# A minibinder against the C-terminal subdomain of a tRNA modification enzyme

A proline at the start of a helix is the landmark of this site, with side chains from the second and third helices of the starting binder gathered around it. It belongs to the target, a tRNA uridine 5-carboxymethylaminomethyl modification enzyme C-terminal subdomain domain-containing protein from Alphaproteobacteria.

Target sequence: MKQLNSAREFALNNKATPNELISYGINVNKDGQRRSIFDLLRYPDVTITVLSKVWPELGSIDPLVIEQLEIDASYAGYIERQDADIRAFRKDEALKLPSSLDYASVPSLSNEIVQKLNQSRPDTLGAASRISGVTPAALVSLLRYVRRLDKNDAA

The binder has 67 residues in three helices and starts as: DDLFRRLLFSPAGREAVREARRQFREVRELFRESGGDPDEDDPDYVFALALINLRFLRFLERQARQQ

The two are predicted to dock like this:
Amino acid sequence: MKQLNSAREFALNNKATPNELISYGINVNKDGQRRSIFDLLRYPDVTITVLSKVWPELGSIDPLVIEQLEIDASYAGYIERQDADIRAFRKDEALKLPSSLDYASVPSLSNEIVQKLNQSRPDTLGAASRISGVTPAALVSLLRYVRRLDKNDAA
Amino acid sequence: DDLFRRLLFSPAGREAVREARRQFREVRELFRESGGDPDEDDPDYVFALALINLRFLRFLERQARQQ
Repeated sequence: MKQLNSAREFALNNKATPNELISYGINVNKDGQRRSIFDLLRYPDVTITVLSKVWPELGSIDPLVIEQLEIDASYAGYIERQDADIRAFRKDEALKLPSSLDYASVPSLSNEIVQKLNQSRPDTLGAASRISGVTPAALVSLLRYVRRLDKNDAA
Repeated sequence: DDLFRRLLFSPAGREAVREARRQFREVRELFRESGGDPDEDDPDYVFALALINLRFLRFLERQARQQ
């Protein structure tokens, strides 16, 4: 508990700009805003290990405390974005999927996911999103593919 | 807040966070392979973020009701 509070305080009080982070391979929004270590931890490819190259003090923190800090930062990020995320999902969940869609033509879908989509043939992207084992990456590939078809058809 | 934080540090909550971070990393790699950076202005990227976050929050809400 006390180690976590100390680590959280350090993470909140130490900041860097996106430009300072680029040289360490850390790619975040390039808006010029200084971001705390705590804010940076919400990015999943930004770990304490990566950040310890910028702030060596992080390397001495107990690994269990590190995991707890990453979880805490992730939760704060989810709550902060909750309303926007609900609106974004509801905007796209009604996207209709063509009944004749060839799922094998959608890039980056595994054979298992193609089989599941063919079995269910969901009417909407929201229905597809509720199929067990259909990953967010697969749904994005599906969304992008269908949006490309819609633009061509509507044009 | 206190209930959701307690659930996060349970074994199930920790695994759910790891899974959400894994899925988010996979989505970011997808967009990098397209020759660009993941961008919060890209509506397809925002959809992926929303889906991951909403699945995670639904898990926490379900766990809270079982309490």

All structures and binding effects here are model predictions, and experiments might show otherwise. Each candidate is made from, and compared with, the baseline, meaning the best design so far.

## G36→E/A50→S

With G36→E/A50→S, the binder ranks better, and this candidate becomes the baseline. In the loop before helix 3, G36 has no stable partner, whereas E36 forms a salt bridge with target R144, which loses its hydrogen bond to binder S34. On helix 3, A50 rests against target D85 and F89; serine gives up F89 but hydrogen-bonds to D85. Either new polar interaction could account for the gain.

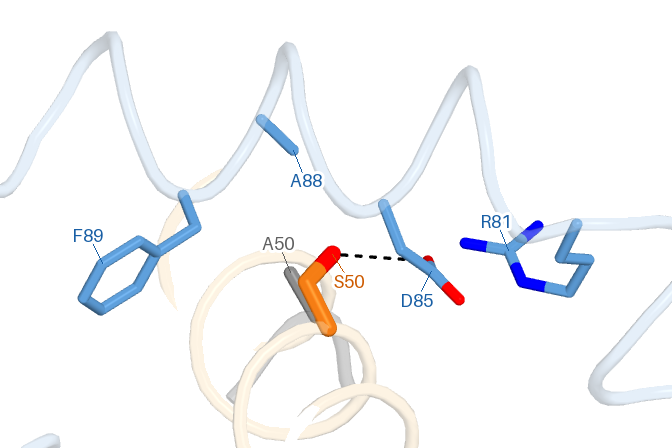
A50→S, with the old side chain in gray, the new one in orange, and target R81, D85, A88 and F89 in blue. Here and below, any dashes link polar atoms that lie close in one sampled model; the description keeps to bonds found in a majority of the models.

## V27→W/L57→Y

V27→W/L57→Y ranks far worse and is dropped. In the baseline, V27 on helix 2 fits against the target's landmark proline, P136, and its neighbor A137, while L57 on helix 3 touches target Q82. The candidate cannot be placed reliably on the target, so its contacts are unknown. Crowding by either larger ring is plausible.

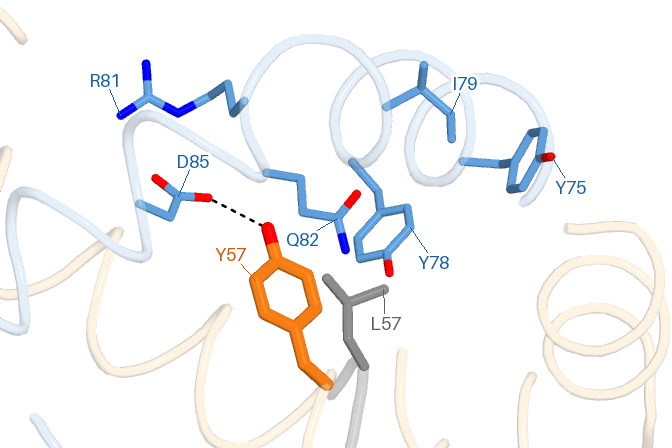
L57→Y beside target Y75, Y78, I79 and Q82.

## R5→Y/R21→Q

The pair R5→Y/R21→Q is expected to reduce affinity, so the baseline stays. R5 on helix 1 forms a salt bridge with target D72. R21 on helix 2 lies against target P44 and hydrogen-bonds to S74 and the backbone of L41, Y43 and V46. Neither replacement holds a lasting contact. The binder also shifts, and its R18 loses a salt bridge to target E67, so the cost may be spread across the interface.

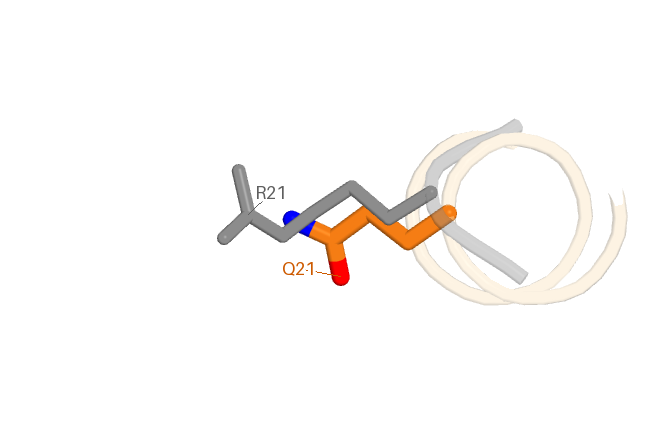
R21→Q, with the old binder laid onto the new pose and no target residue near enough to draw.

## V27→Y/R55→Y

Substituting V27→Y/R55→Y gives a candidate that ranks far worse and is not kept. It removes both the valine beside target P136 and A137 and the helix 3 arginine that hydrogen-bonds to the backbone of target S129 and V134. No dependable model of the complex emerges to show which loss matters more.

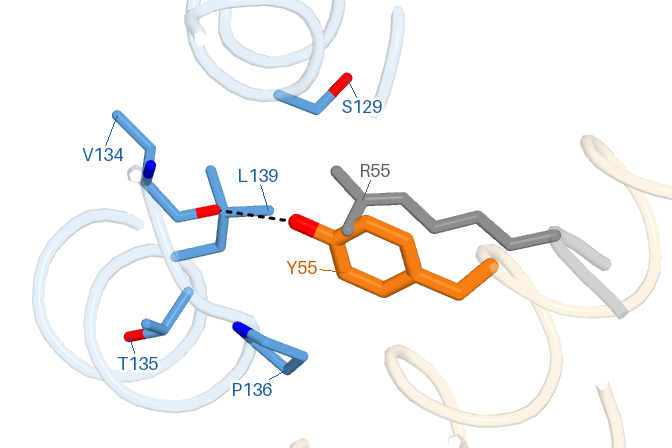
R55→Y near target S129, V134 and P136.

## Q23→W/R55→T

Q23→W/R55→T ranks far below the baseline and is discarded. Q23 on helix 2 originally touches target P136, but the candidate's binding geometry is uncertain. Threonine is probably too short to reach the target backbone that R55 binds, and tryptophan may crowd the proline.

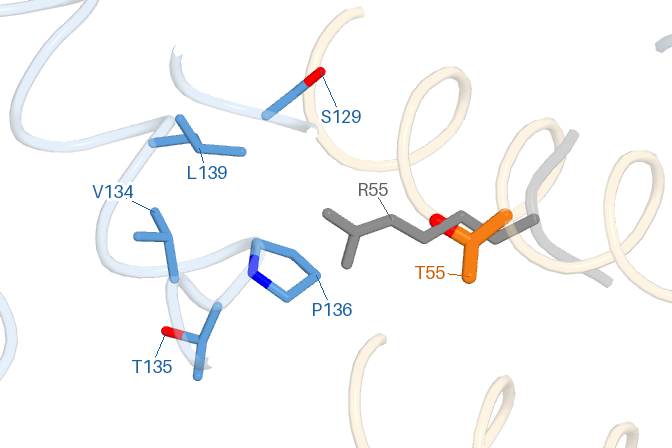
R55→T with target S129, V134, T135, P136 and L139.

## L51→V/N53→R

L51→V/N53→R is expected to enhance affinity greatly, and both helix 3 substitutions carry forward. V51 keeps leucine's hydrophobic partners, target F89, P136 and L139. R53 stays against target Y78 and turns asparagine's hydrogen bond with D85 into a salt bridge, although it also lies alongside the target's positively charged R81. The new charge pair is an attractive explanation, but the smaller valine may contribute, as may binder R21, which trades backbone hydrogen bonds for a salt bridge with target E70.

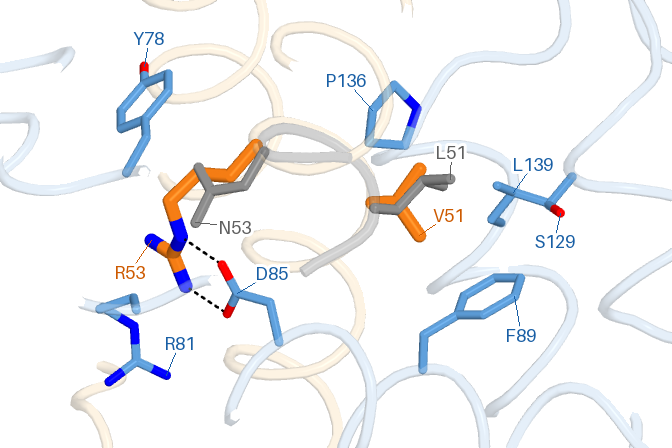
L51→V/N53→R among target Y78, R81, D85, F89, P136 and L139.

## F4→M/L30→V

The F4→M/L30→V candidate ranks better and takes over as the baseline. On helix 1, methionine leans on target Y75 as phenylalanine does. On helix 2, L30 touches only target A137, while V30 meets A137, V140 and S141. Nearby, binder E33 gains a hydrogen bond to target S108. The shorter side chain may let helix 2 settle more snugly, though its effect is not isolated.

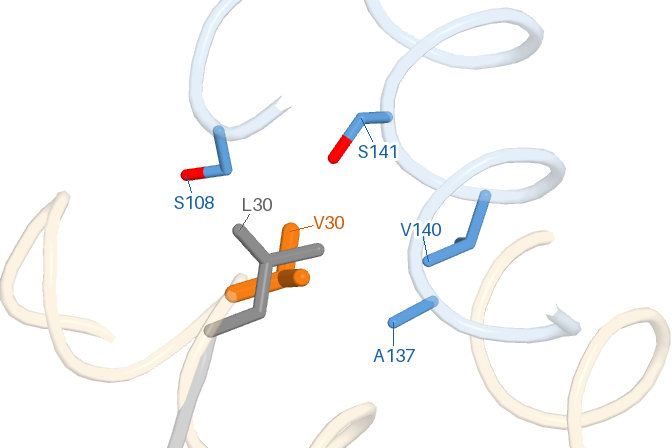
L30→V facing target S108, A137, V140 and S141.

## E36→Q/R55→Y

A large reduction in affinity is expected from E36→Q/R55→Y, which is set aside. The binder loop's salt bridge to target R144 becomes a hydrogen bond. Y55 still hydrogen-bonds to the backbone of target S129 and V134 and adds contact with P136, so the contacts hardly explain so large a drop. The charges may matter: arginine suits backbone carbonyls particularly well, and glutamate complements R144.

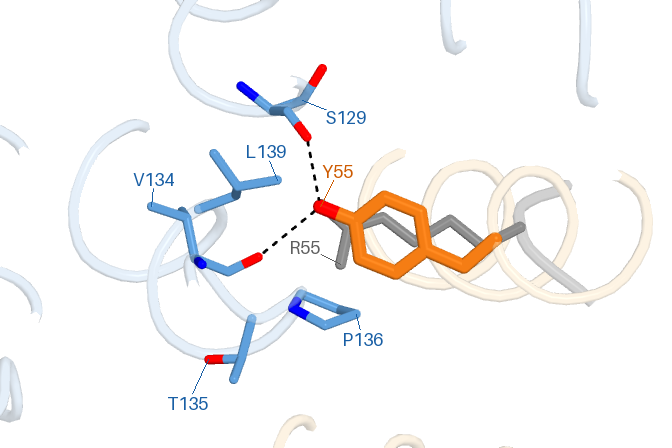
R55→Y alongside target S129, V134, P136 and L139.

## R14→Q/F56→L

R14→Q/F56→L ranks far worse, leaving the baseline in place. On helix 2, Q14 touches target I71 but lacks arginine's salt bridge to E67. On helix 3, L56 still meets target Y78, though without an aromatic ring, and neighboring binder L57 loses target Y75 and Y78. Both the missing charge pair and looser packing against the tyrosines could be responsible.

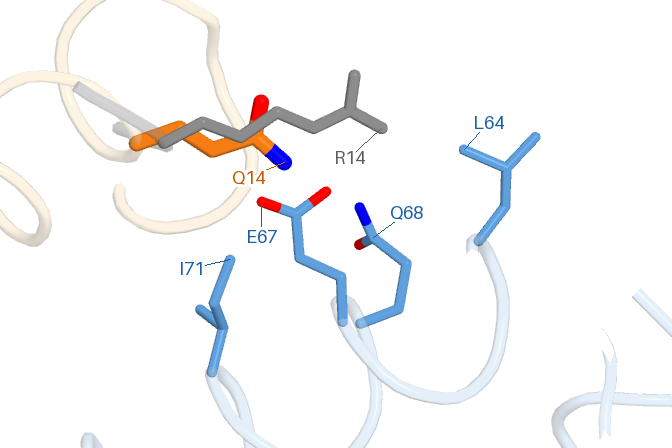
R14→Q next to target L64, E67, Q68 and I71.

## R5→Q/R21→Q

With R5→Q/R21→Q, the ranking is about unchanged, and the baseline is retained. Q5 only grazes target R8 and D72, giving up a repulsion from the former along with a salt bridge to the latter, effects that may cancel. Q21 loses a hydrogen bond to the backbone of target P44. Binder R21 is less engaged here than before R5→Y/R21→Q, which may explain the milder result, as may the different residue at position 5.

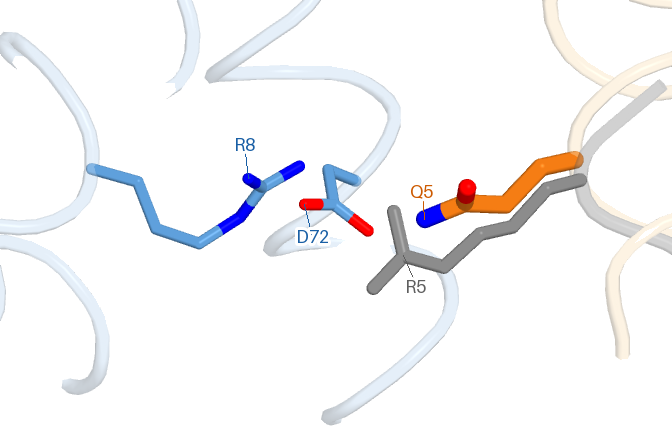
R5→Q with target R8 and D72.

## S50→V/F56→I

S50→V/F56→I is expected to reduce affinity sharply and is not carried forward. V50 touches target F89 as well as D85, but has no hydroxyl to offer the acid. I56 loses phenylalanine's contact with target Y78. Both replacements are also beta-branched, which may fit poorly at these points in helix 3.

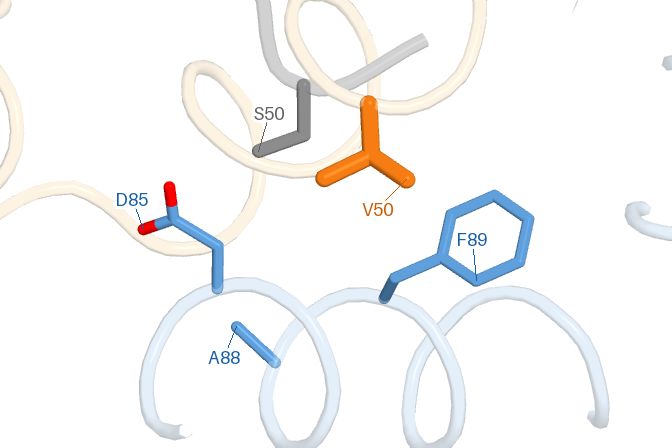
S50→V beside target D85, A88 and F89.

## V30→L/S50→D

The V30→L/S50→D candidate ranks far worse and is dropped. Restored L30 keeps target A137 and V140 but loses S141, and binder E33 no longer hydrogen-bonds to target S108. D50 puts a negative charge against target D85, where serine is neutral. That repulsion is a likely cause, perhaps compounded by undoing the earlier valine substitution.

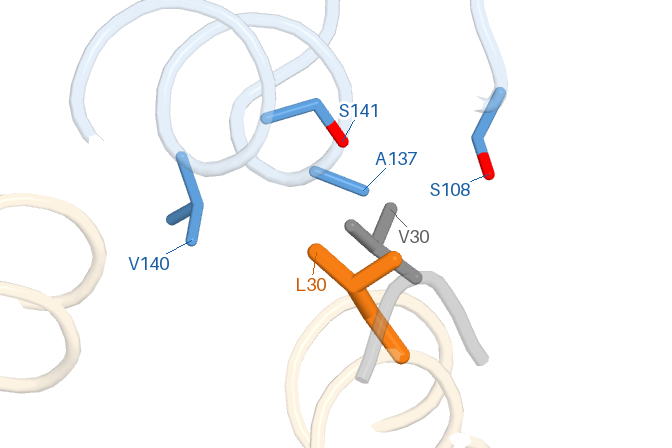
V30→L near target S108, A137, V140 and S141.

## F9→E/F31→I

Reduced affinity is expected for F9→E/F31→I, so neither substitution stays. F9 on helix 1 covers target Q68 and I71, while glutamate retains only Q68. F31 on helix 2 reaches target V140 and R144, while isoleucine finds no regular partner. Lost nonpolar contact at either end of the site could explain the result.

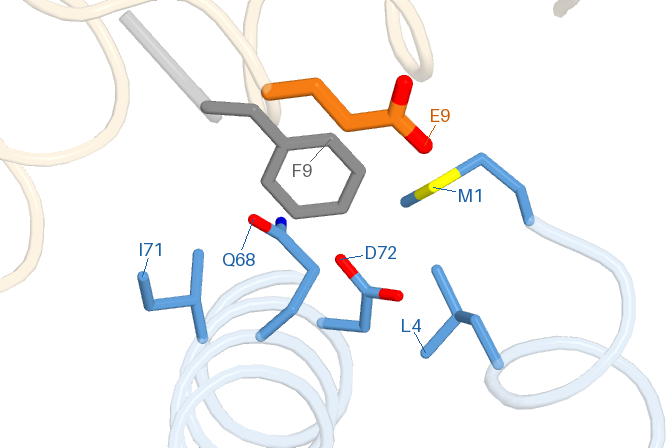
F9→E among target L4, Q68, I71 and D72.

## V27→L/L54→F

V27→L/L54→F ranks far worse, and the baseline holds. L27 keeps target A137 but loses P136, and binder V30 and E33 also shed contacts farther along helix 2. On helix 3, F54 adds target F89 to leucine's partners, D85 and I86. Extra bulk at either position may disturb the seating of helix 2.

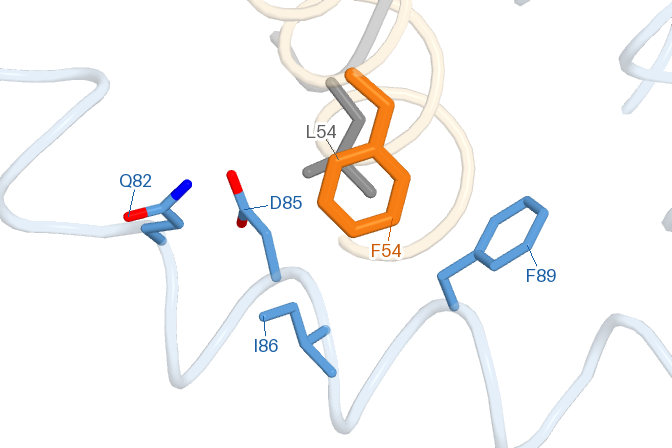
L54→F with target Q82, D85, I86 and F89.

## V17→A/D44→Q/A48→G

Together, V17→A/D44→Q/A48→G are expected to enhance affinity, and all three enter the baseline. A17 on helix 2 keeps valine's contact with target I71. On helix 3, Q44 stays against target L143 and R144, giving up aspartate's salt bridge with R147 but also its unfavorable closeness to D92. A48 rests on target V140, whereas G48 only brushes V140 and P136.

Meanwhile, binder V27 gains target V140, and binder F47 gains target L139. Relief of repulsion and a closer fit around smaller residues are both possible reasons for the gain.

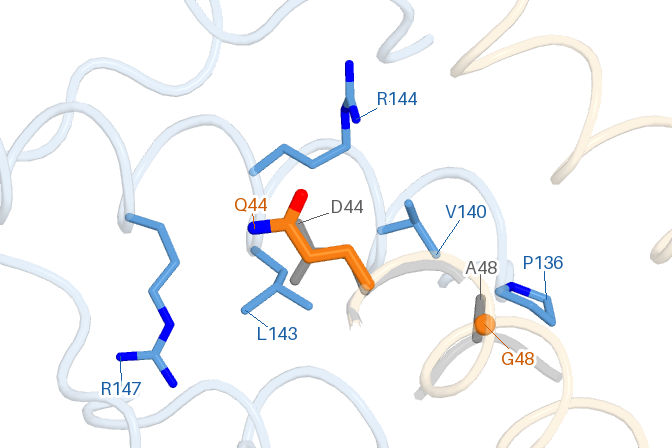
D44→Q/A48→G facing target P136, V140, L143, R144 and R147.

## R5→Q/E19→L

R5→Q/E19→L ranks about level with the baseline and is not adopted. By now, binder R5 lies near target R8 without a compensating salt bridge, and Q5 scarcely reaches that residue. Position 19 on helix 2 has no consistent target contact as either glutamate or leucine. Neither position appears to contribute much here.

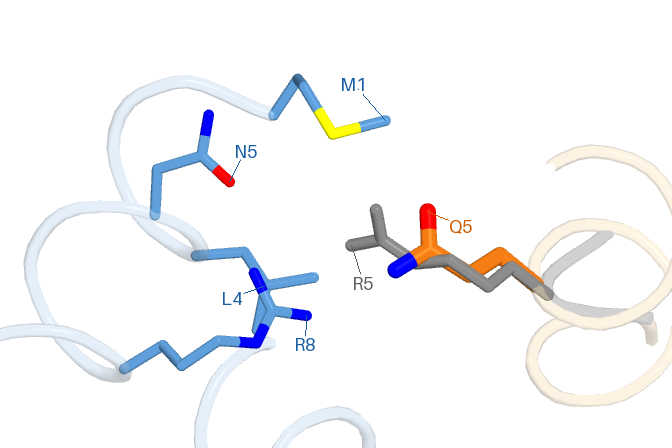
R5→Q near target M1, L4, N5 and R8.

## V27→Y/E33→R/S34→V

The V27→Y/E33→R/S34→V candidate ranks far worse and is discarded. Y27 touches the same target residues as valine: P136, A137 and V140. R33 loses the hydrogen bond to target S108, V34 loses the one to target R144, and the more distant binder R14 loses its salt bridge with target E67. These losses may suffice, although the result also fits a size limit at position 27.

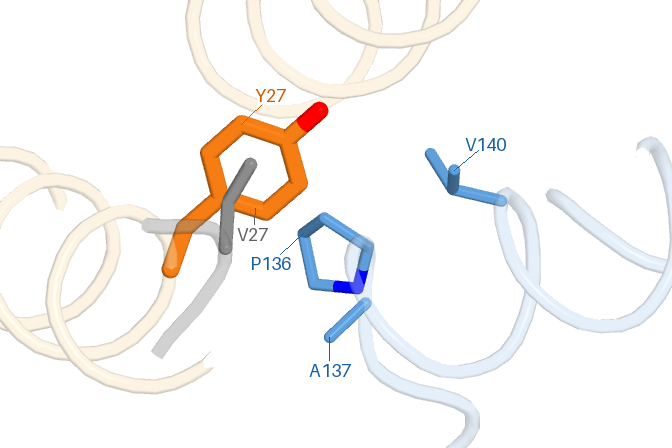
V27→Y against target P136, A137 and V140.

## The final design

The best design overall comes from the V17→A/D44→Q/A48→G candidate. It carries F4→M/V17→A/L30→V/G36→E/D44→Q/A48→G/A50→S/L51→V/N53→R, ranks far better than the start, and has a confidently predicted interface.

Final sequence: DDLMRRLLFSPAGREAAREARRQFREVREVFRESGEDPDEDDPQYVFGLSVIRLRFLRFLERQARQQ

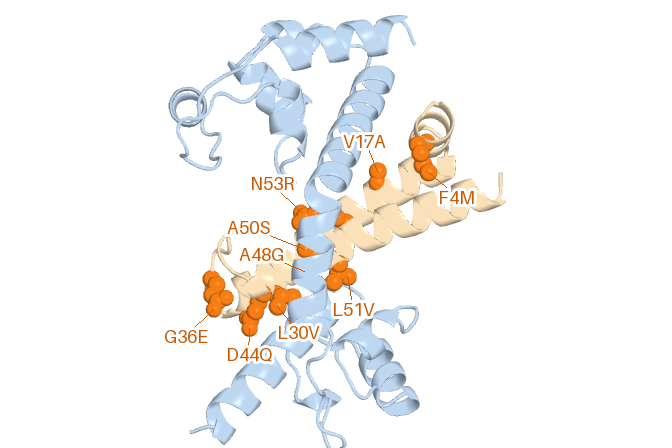
The final complex, with the target in pale blue, the binder in pale orange, and side chains that differ from the start as orange spheres.

## What this target wants from a binder

Because substitutions come in groups, preferences at single positions are inferences. Along the target helix from P136 to L143, the predictions favor compact nonpolar side chains, with valine at binder positions 27, 30 and 51. Every candidate that enlarges position 27 ranks far worse. Binder F47, never varied, and L54 extend the hydrophobic contact over target F89. Aromatic rings appear preferable at binder 56, against target Y78, and possibly at binder 9 and 31.

Around this core, the predictions favor matched polar partners: binder S50 and R53 for target D85, binder E36 for target R144, binder R14 for target E67, and binder R55 for the backbone of target S129 and V134. Neutral glutamine suits binder 44, while binder 5 and 21 tolerate glutamine in a later baseline.

The predictions argue against bulk at binder 27, tyrosine or threonine in place of R55, aliphatic replacements for F56, and valine or aspartate at binder 50, beside the target's acidic D85.